Interviewer: We have a 94-residue minibinder against 7,8-dihydroneopterin aldolase from a Bacteroidales bacterium.

Target: MKSKIILSGMEFYAFHGCYNEEKEIGTRFKVDVVLRGDFEKAAKRDDLSQTVNYQSVYNDIKQIMSKSANIIESVAYQIIKTLKDKYPLVEKVEVTVYKLNPSLGGKTAWVAVELKS

Starting design: GGKEMSYDQLIQFAESDPRLSRLILEFIEEELKEHGEELDARETKRRSKEFLKERGFLFPARSAHALFMYFAEKNYDVEMIREKGKLKIVVRRR

Folding the sequences together gives this model.
């Protein structure tokens, strides 16, 4: 059975950006993650060892978000790499990283990068 | 000092403390009154820490600023712009 675990709307205040003031001041970010795999055994057996601990996943993402990066593509990539390396039951990861209030020179609510692996 | 709250803990703390949430909203209104709608991001960060410290809430500057941004975005139209290498926070009443 193909299934997914969804962590949606995780909010962070983070310091990703190319410009020095972006790295100093920061802004709000949002992260959505979908973990695809087969979690049927966990569901049938009520067995935590057969699934992914989503609290652990959240903590991994929080650690990645706490380290300033120049571009949000790199943040999304690091999230995918970390989650695939750490959670062998995960077959595919989809990540969207939103940077709120981007300083693009016009009013824009957010810019986002979506990566899938 | 000590360990810093995570962003989610910080927001939950501020939303559960009516005095703190009210003070942050008061700070935003005071900033608009004193400095207009275009706020220098670095100075607003410094002033938010000082404002809260004077009223009994001791936060690192980045935490005070995160609270400012959270409540500003919930209650106002907020935009960030860059002008001659300086980051400005534009805050307008809806």
């Amino acid at each position: 059975m193909k299934s997914k675990i969804i962590l949606s709307g995780m909010e962070f205040y983070a310091f990703h950006g190319c410009y020095n003031e972006e790295k100093e001041i920061g802004t709000r970010f949002k992260v959505d993650v979908v973990l695809r795999g087969d979690f049927e055994k966990a569901a049938k057996r009520d067995d935590l060892s057969q699934t992914v601990n989503y609290q652990s996943v959240y903590n991994d993402i929080k650690q990645i978000m706490s380290k300033s990066a120049n571009i949000i593509e790199s943040v999304a990539y690091q999230i995918i790499k970390t989650l695939k390396d750490k959670y062998p039951l995960v077959e595919k990861v989809e990540v969207t990283v939103y940077k709120l209030n981007p300083s693009l020179g016009g009013k824009t609510a957010w810019v986002a990068v979506e990566l899938k692996s | 000092g000590g360990k810093e709250m995570s962003y989610d803990q910080l927001i939950q703390f501020a939303e559960s403390d009516p005095r703190l949430s009210r003070l942050i909203l008061e700070f935003i209104e005071e900033e608009l009154k004193e400095h207009g709608e275009e706020l220098d991001a670095r100075e607003t960060k410094r002033r938010s820490k000082e404002f809260l410290k004077e009223r009994g809430f001791l936060f690192p500057a980045r935490s005070a600023h995160a609270l400012f941004m959270y409540f500003a975005e919930k209650n106002y139209d907020v935009e960030m712009i860059r002008e001659k290498g300086k980051l400005k926070i534009v805050v307008r009443r809806r």

How does it sit?

Designer: Every structure and binding verdict here is computed, not measured. The binder's first helix sets Y7 against the target's E11, F12 and Y13, while its fourth covers target Y13, F15 and R28. Its third helix meets the target's E21, E24 and I25, and its strands reach target Y19, E21, N101 and K107.

Interviewer: Taking that as the baseline, do the binder mutations H65T, R82Q and G85K help or hurt?

Designer: They hurt badly, by prediction. Strand residue R82 rests on target Y19 in the baseline, while H65 and G85 only graze the target. The mutant cannot be placed with confidence, so its contacts offer no explanation.

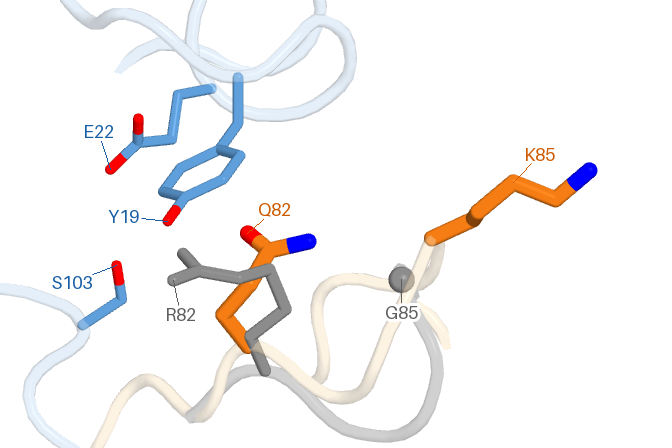
R82Q and G85K near target Y19, E22 and S103, with old side chains gray, new ones orange and target residues blue. The close-ups each come from a single predicted structure, whose polar contacts are dashed; only those that persist from model to model count as bonds in the text.

Interviewer: Evaluate H65M, M80S and R82W against the baseline.

Designer: This design probably underperforms it. M65 settles on target I25 and W82 spreads over target Y19, E21, E22 and S103. But the small S80 hardly reaches target N101, and binder L87 loses its backbone hydrogen bond to target E21. Those losses may outweigh the added packing.

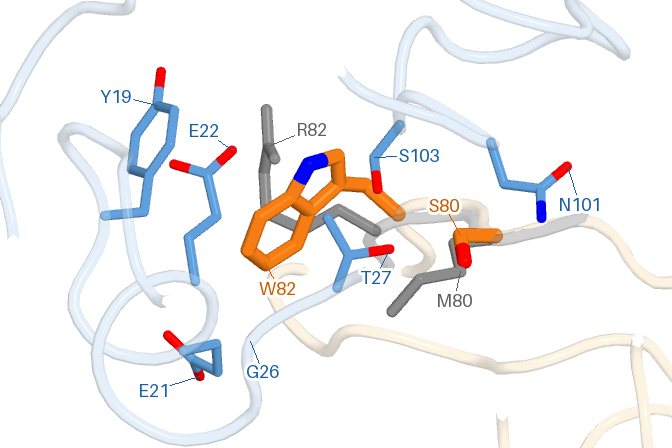
R82W and M80S near target Y19, E21, N101 and S103.

Interviewer: Do S6W, R42K and T44V weaken or strengthen binding?

Designer: They are predicted to strengthen it, giving a new baseline. In the opening loop, serine only brushes target K62, whereas tryptophan lies across K62, Q63 and S66. Binder D8 also gains a salt bridge to K62. K42 trades arginine's salt bridges for packing on target E21, E24 and I25, and V44 makes no lasting contact. The broad ring plausibly contributes, though it isn't tested alone.

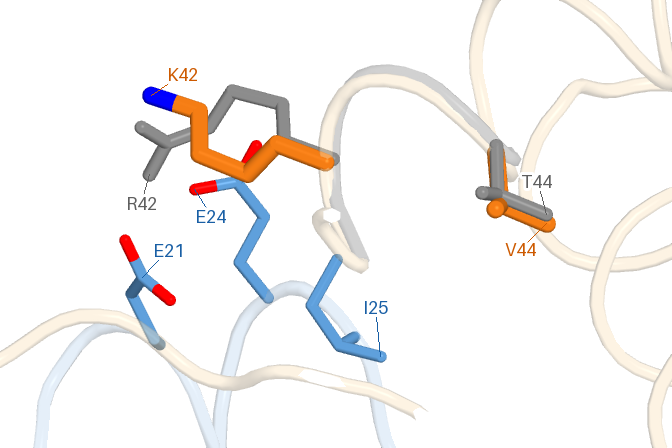
R42K and T44V near target E21, E24 and I25.

Interviewer: Do H35Y, S48A and M80K help or hurt?

Designer: They hurt greatly in the model. Helix positions 35 and 48 have no stable target contact beforehand, while M80 leans on target N101. No reliable placement emerges afterward, leaving the cause open.

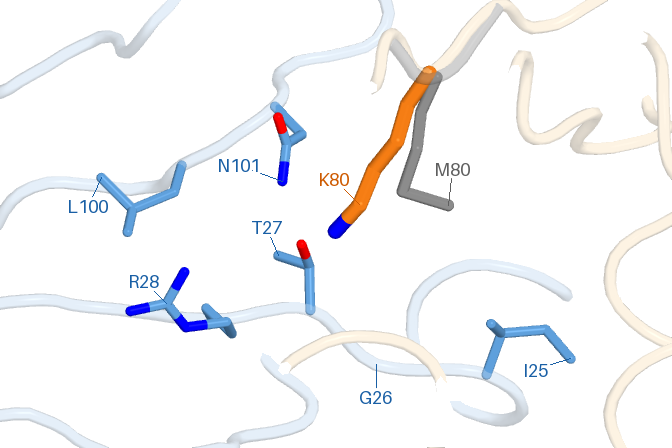
M80K, laid onto the earlier design's pose, near target T27, R28 and N101.

Interviewer: How does Q9E compare with the baseline?

Designer: It probably outperforms it, and is carried forward. Neither residue at this first-helix position holds a steady target contact, so contacts don't explain the gain. The added negative charge might suit nearby target K62, but that is conjecture.

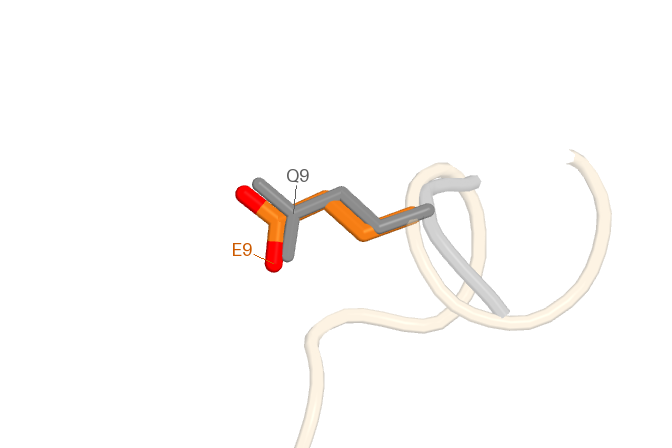
Q9E, with no target residue close enough to draw.

Interviewer: Does E79R weaken or strengthen binding?

Designer: Neither; predicted binding is steady, and E79 stays. Both side chains lie against target K107 from the binder's second strand. Since reversing the charge matters so little, this contact seems to depend more on packing.

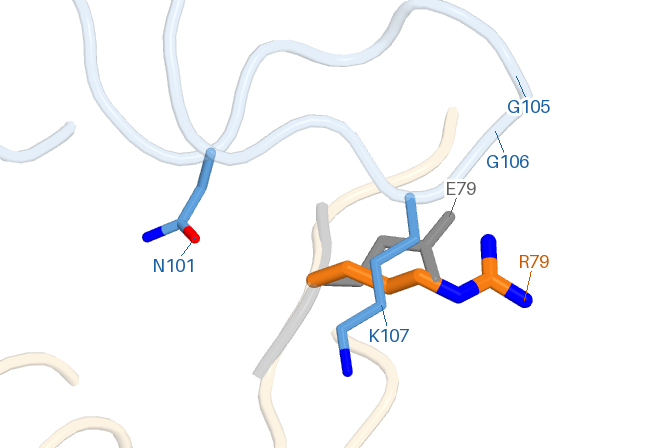
E79R near target N101, G106 and K107.

Interviewer: Do W6D, K42H and E79W help or hurt?

Designer: They are expected to hurt severely. D6 forms a salt bridge with target K62 but gives up Q63 and S66. H42 keeps its packing but loses the salt bridge that the baseline's lysine makes with target E24. W79 adds target G106, while binder M80 leaves target N101. The new charge pair apparently cannot offset these losses.

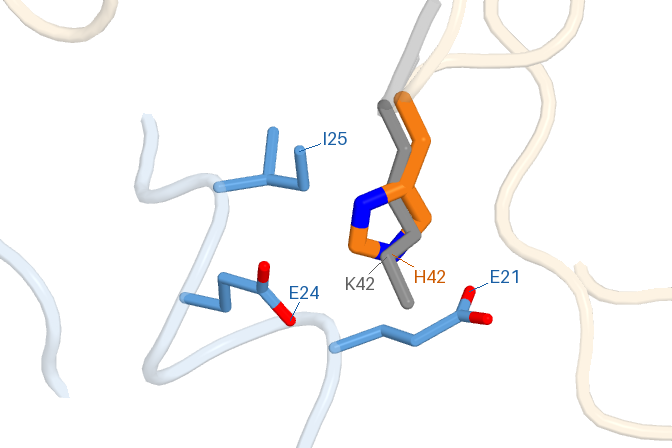
K42H near target E21, E24 and I25.

Interviewer: Evaluate Y7M, H65F and E73D.

Designer: This design probably falls far below the baseline. M7 keeps target Y13 and reaches F15 but abandons E11 and F12. In the fourth helix, F65 sits on target I25 as histidine does, and D73 retains glutamate's links to target R28 and N101. Losing tyrosine's flat ring against the target strand is a reasonable suspect, though binder K42 also stops packing on target E24.

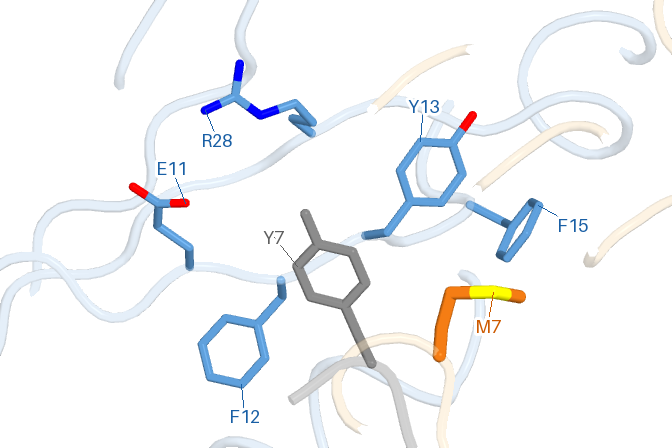
Y7M near target E11, F12, Y13 and F15.

Interviewer: Do K42Q, E73D and R82Y weaken or strengthen binding?

Designer: They strengthen predicted binding, and all three join the baseline. Q42 replaces the salt bridge to target E24 with hydrogen bonds to both E21 and E24, a natural role for an amide. D73 preserves the salt bridge to target R28 and hydrogen bond to N101. Y82 stays on target Y19, though without arginine's hydrogen bonds to S103. The credit can't be divided.

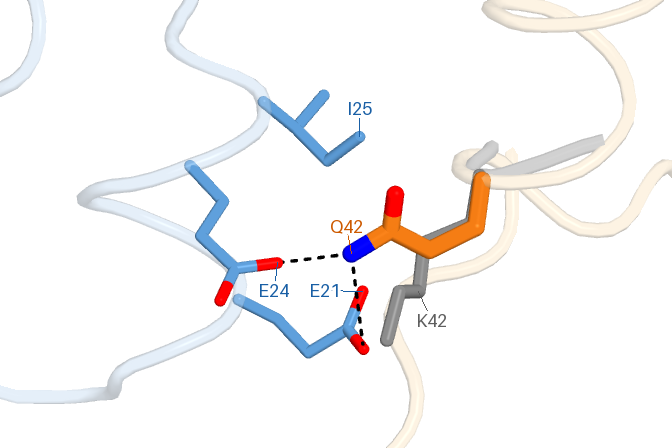
K42Q near target E21, E24 and I25.

Interviewer: Do Q42L, D73E and Y82R help or hurt?

Designer: They hurt a lot, the prediction says. E73 and R82 restore earlier residues and keep the same target partners, so leucine is the only novelty. It packs on target E21, E24 and I25 but cannot hydrogen-bond to the glutamates. Covering those charges with a greasy side chain is likely costly.

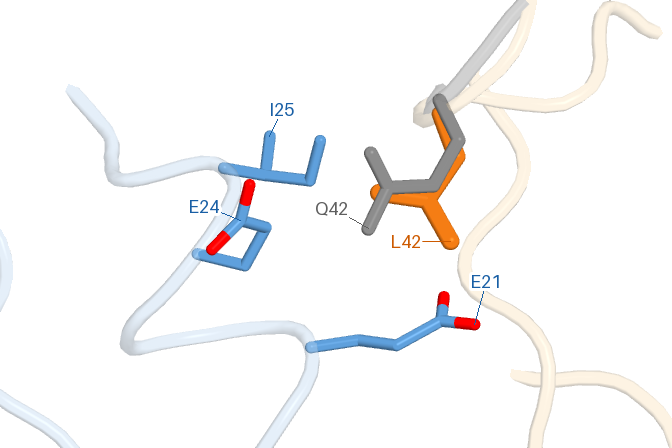
Q42L near target E21, E24 and I25.

Interviewer: How do W6D, D8M and L87K measure up?

Designer: They probably underperform the baseline by a wide margin. D6 scarcely reaches target K62, and M8 loses aspartate's salt bridge to K62 and hydrogen bond to target Y58. K87, in the third strand, adds hydrogen bonds with target E21 and G26, but these seem unable to compensate for letting go of that target helix.

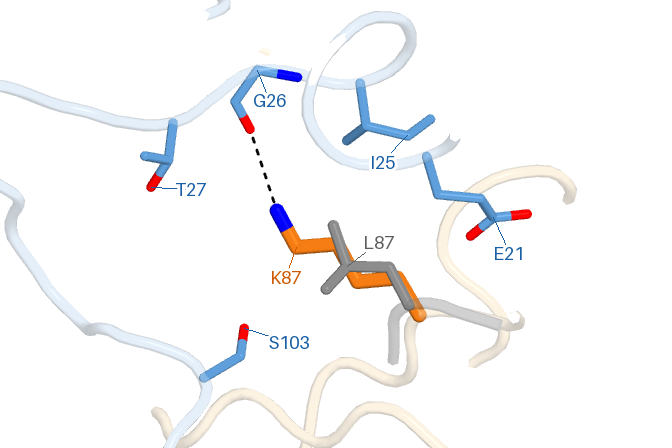
L87K near target E21, I25 and G26.

Interviewer: Does L87M alone weaken or strengthen binding?

Designer: Neither; modelled binding holds level, so leucine remains. Methionine keeps target E21 and exchanges I25 for E22, while binder K45 stops packing on I25. Either hydrophobic side chain appears adequate here.

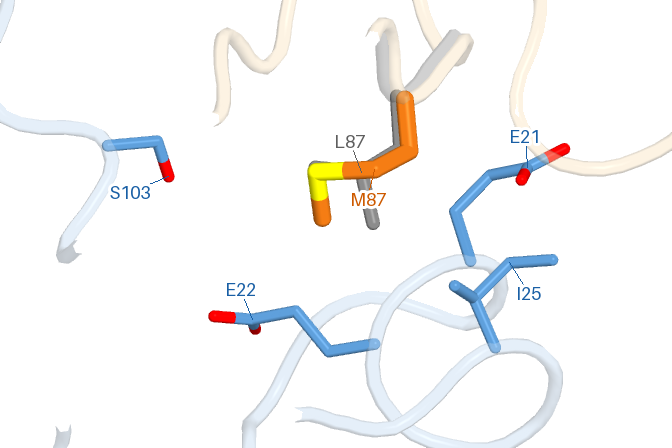
L87M near target E21, E22 and I25.

Interviewer: Do E79R, Y82K and G85K help or hurt?

Designer: Neither, by prediction, and the baseline stands. R79 stays on target K107, and K82 lies on target Y19 and S103. The backbones of loop residue K85 and its neighbor K86 hydrogen-bond to Y19, while binder M80 loses target N101. Gains and losses may cancel.

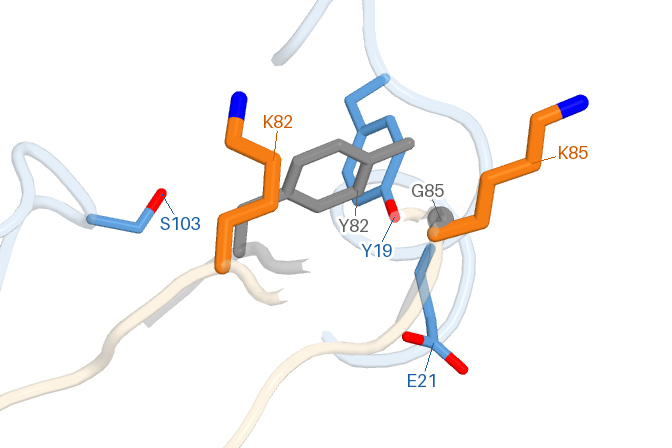
Y82K and G85K near target Y19, E21 and S103.

Interviewer: Evaluate K86H.

Designer: It probably matches the baseline and isn't kept. Lysine, in the third strand, only skims target E21, whereas histidine hydrogen-bonds to it. A bond at the rim may be worth little because water competes for it.

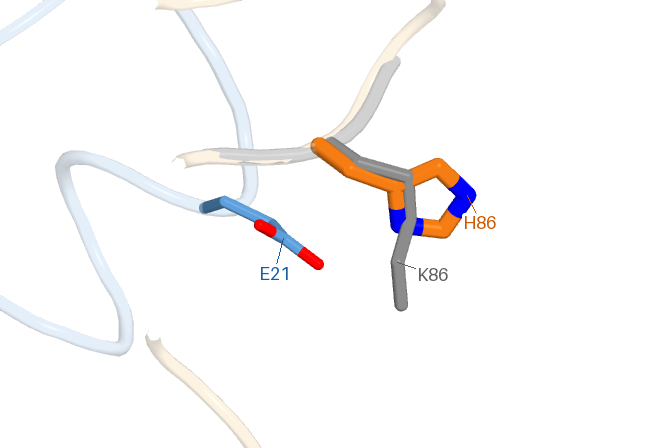
K86H beside target E21.

Interviewer: Do Y7F, A41F and K86L weaken or strengthen binding?

Designer: They sharply weaken predicted binding. Y7F removes a hydroxyl beside the target's E11 to Y13 stretch, A41F adds bulk where alanine meets target I25, and K86L removes a charge near target E21. Crowding at 41 is conceivable, but the mutant has no trustworthy placement to check.

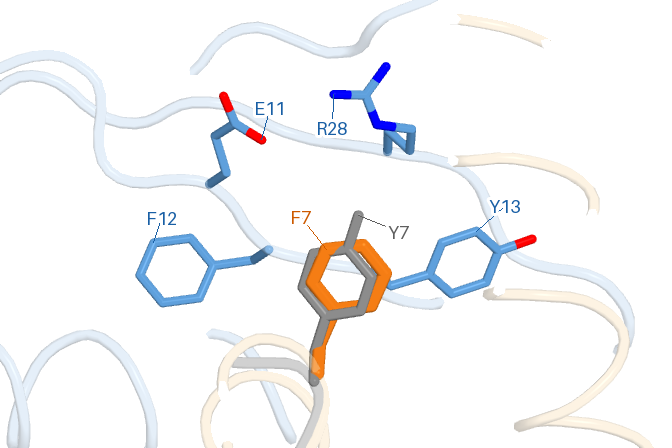
Y7F, laid onto the earlier design's pose, near target E11, F12 and Y13.

Interviewer: Do H65P, A66V and K86R help or hurt?

Designer: They are predicted to hurt heavily. P65 largely withdraws from target I25, V66 adds target F15 to Y13, and R86 stays marginal at target E21. Binder W6 loses target K62, Q63 and S66 altogether. Proline may distort the fourth helix, or valine may shift its seating.

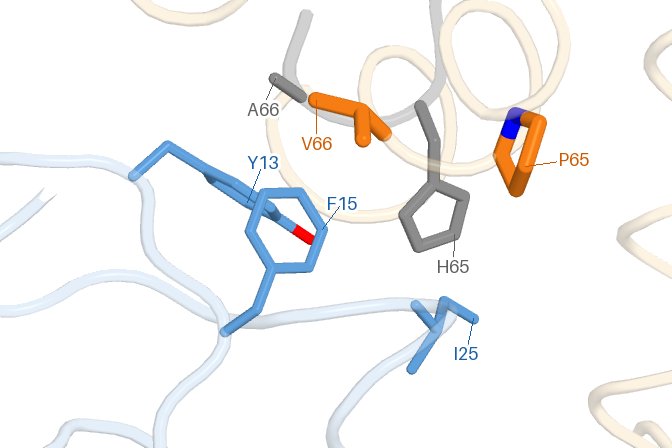
A66V and H65P near target Y13, F15 and I25.

Interviewer: Which design is best overall?

Designer: The one carrying S6W, Q9E, R42Q, T44V, E73D and R82Y. Its modelled interface is confident, and it is predicted to bind far better than the start.

Final design: GGKEMWYDELIQFAESDPRLSRLILEFIEEELKEHGEELDAQEVKRRSKEFLKERGFLFPARSAHALFMYFADKNYDVEMIYEKGKLKIVVRRR

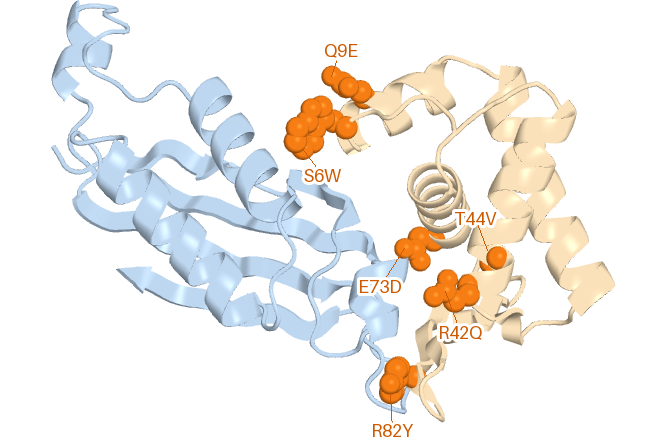
The final complex, with the target pale blue, the binder pale orange and side chains that differ from the start as orange spheres.

Interviewer: So what does this target want from a binder?

Designer: The predictions favor broad packing with well-matched polar groups, though most evidence comes from combined mutations. At the binder's front end, that means tryptophan at 6 across target K62, Q63 and S66, tyrosine at 7 on target E11 to Y13, aspartate at 8 for target Y58 and K62, and glutamate at 9.

They favor a hydrogen-bonding glutamine at binder 42 for target E21 and E24, and an acid at 73 for target R28 and N101. Binder A41, K45 and H65 surround target I25, while R62, A66 and M69 cover target F15 and Y13. In the binder's strands, the best design keeps methionine at 80 on target N101 and tyrosine at 82 on target Y19. Position 87 accepts leucine or methionine, and 79 and 86 have some latitude.

The designs predicted to fare worst caution against shrinking W6, replacing Y7 or D8, putting leucine at 42, enlarging A41 or introducing proline into the fourth helix.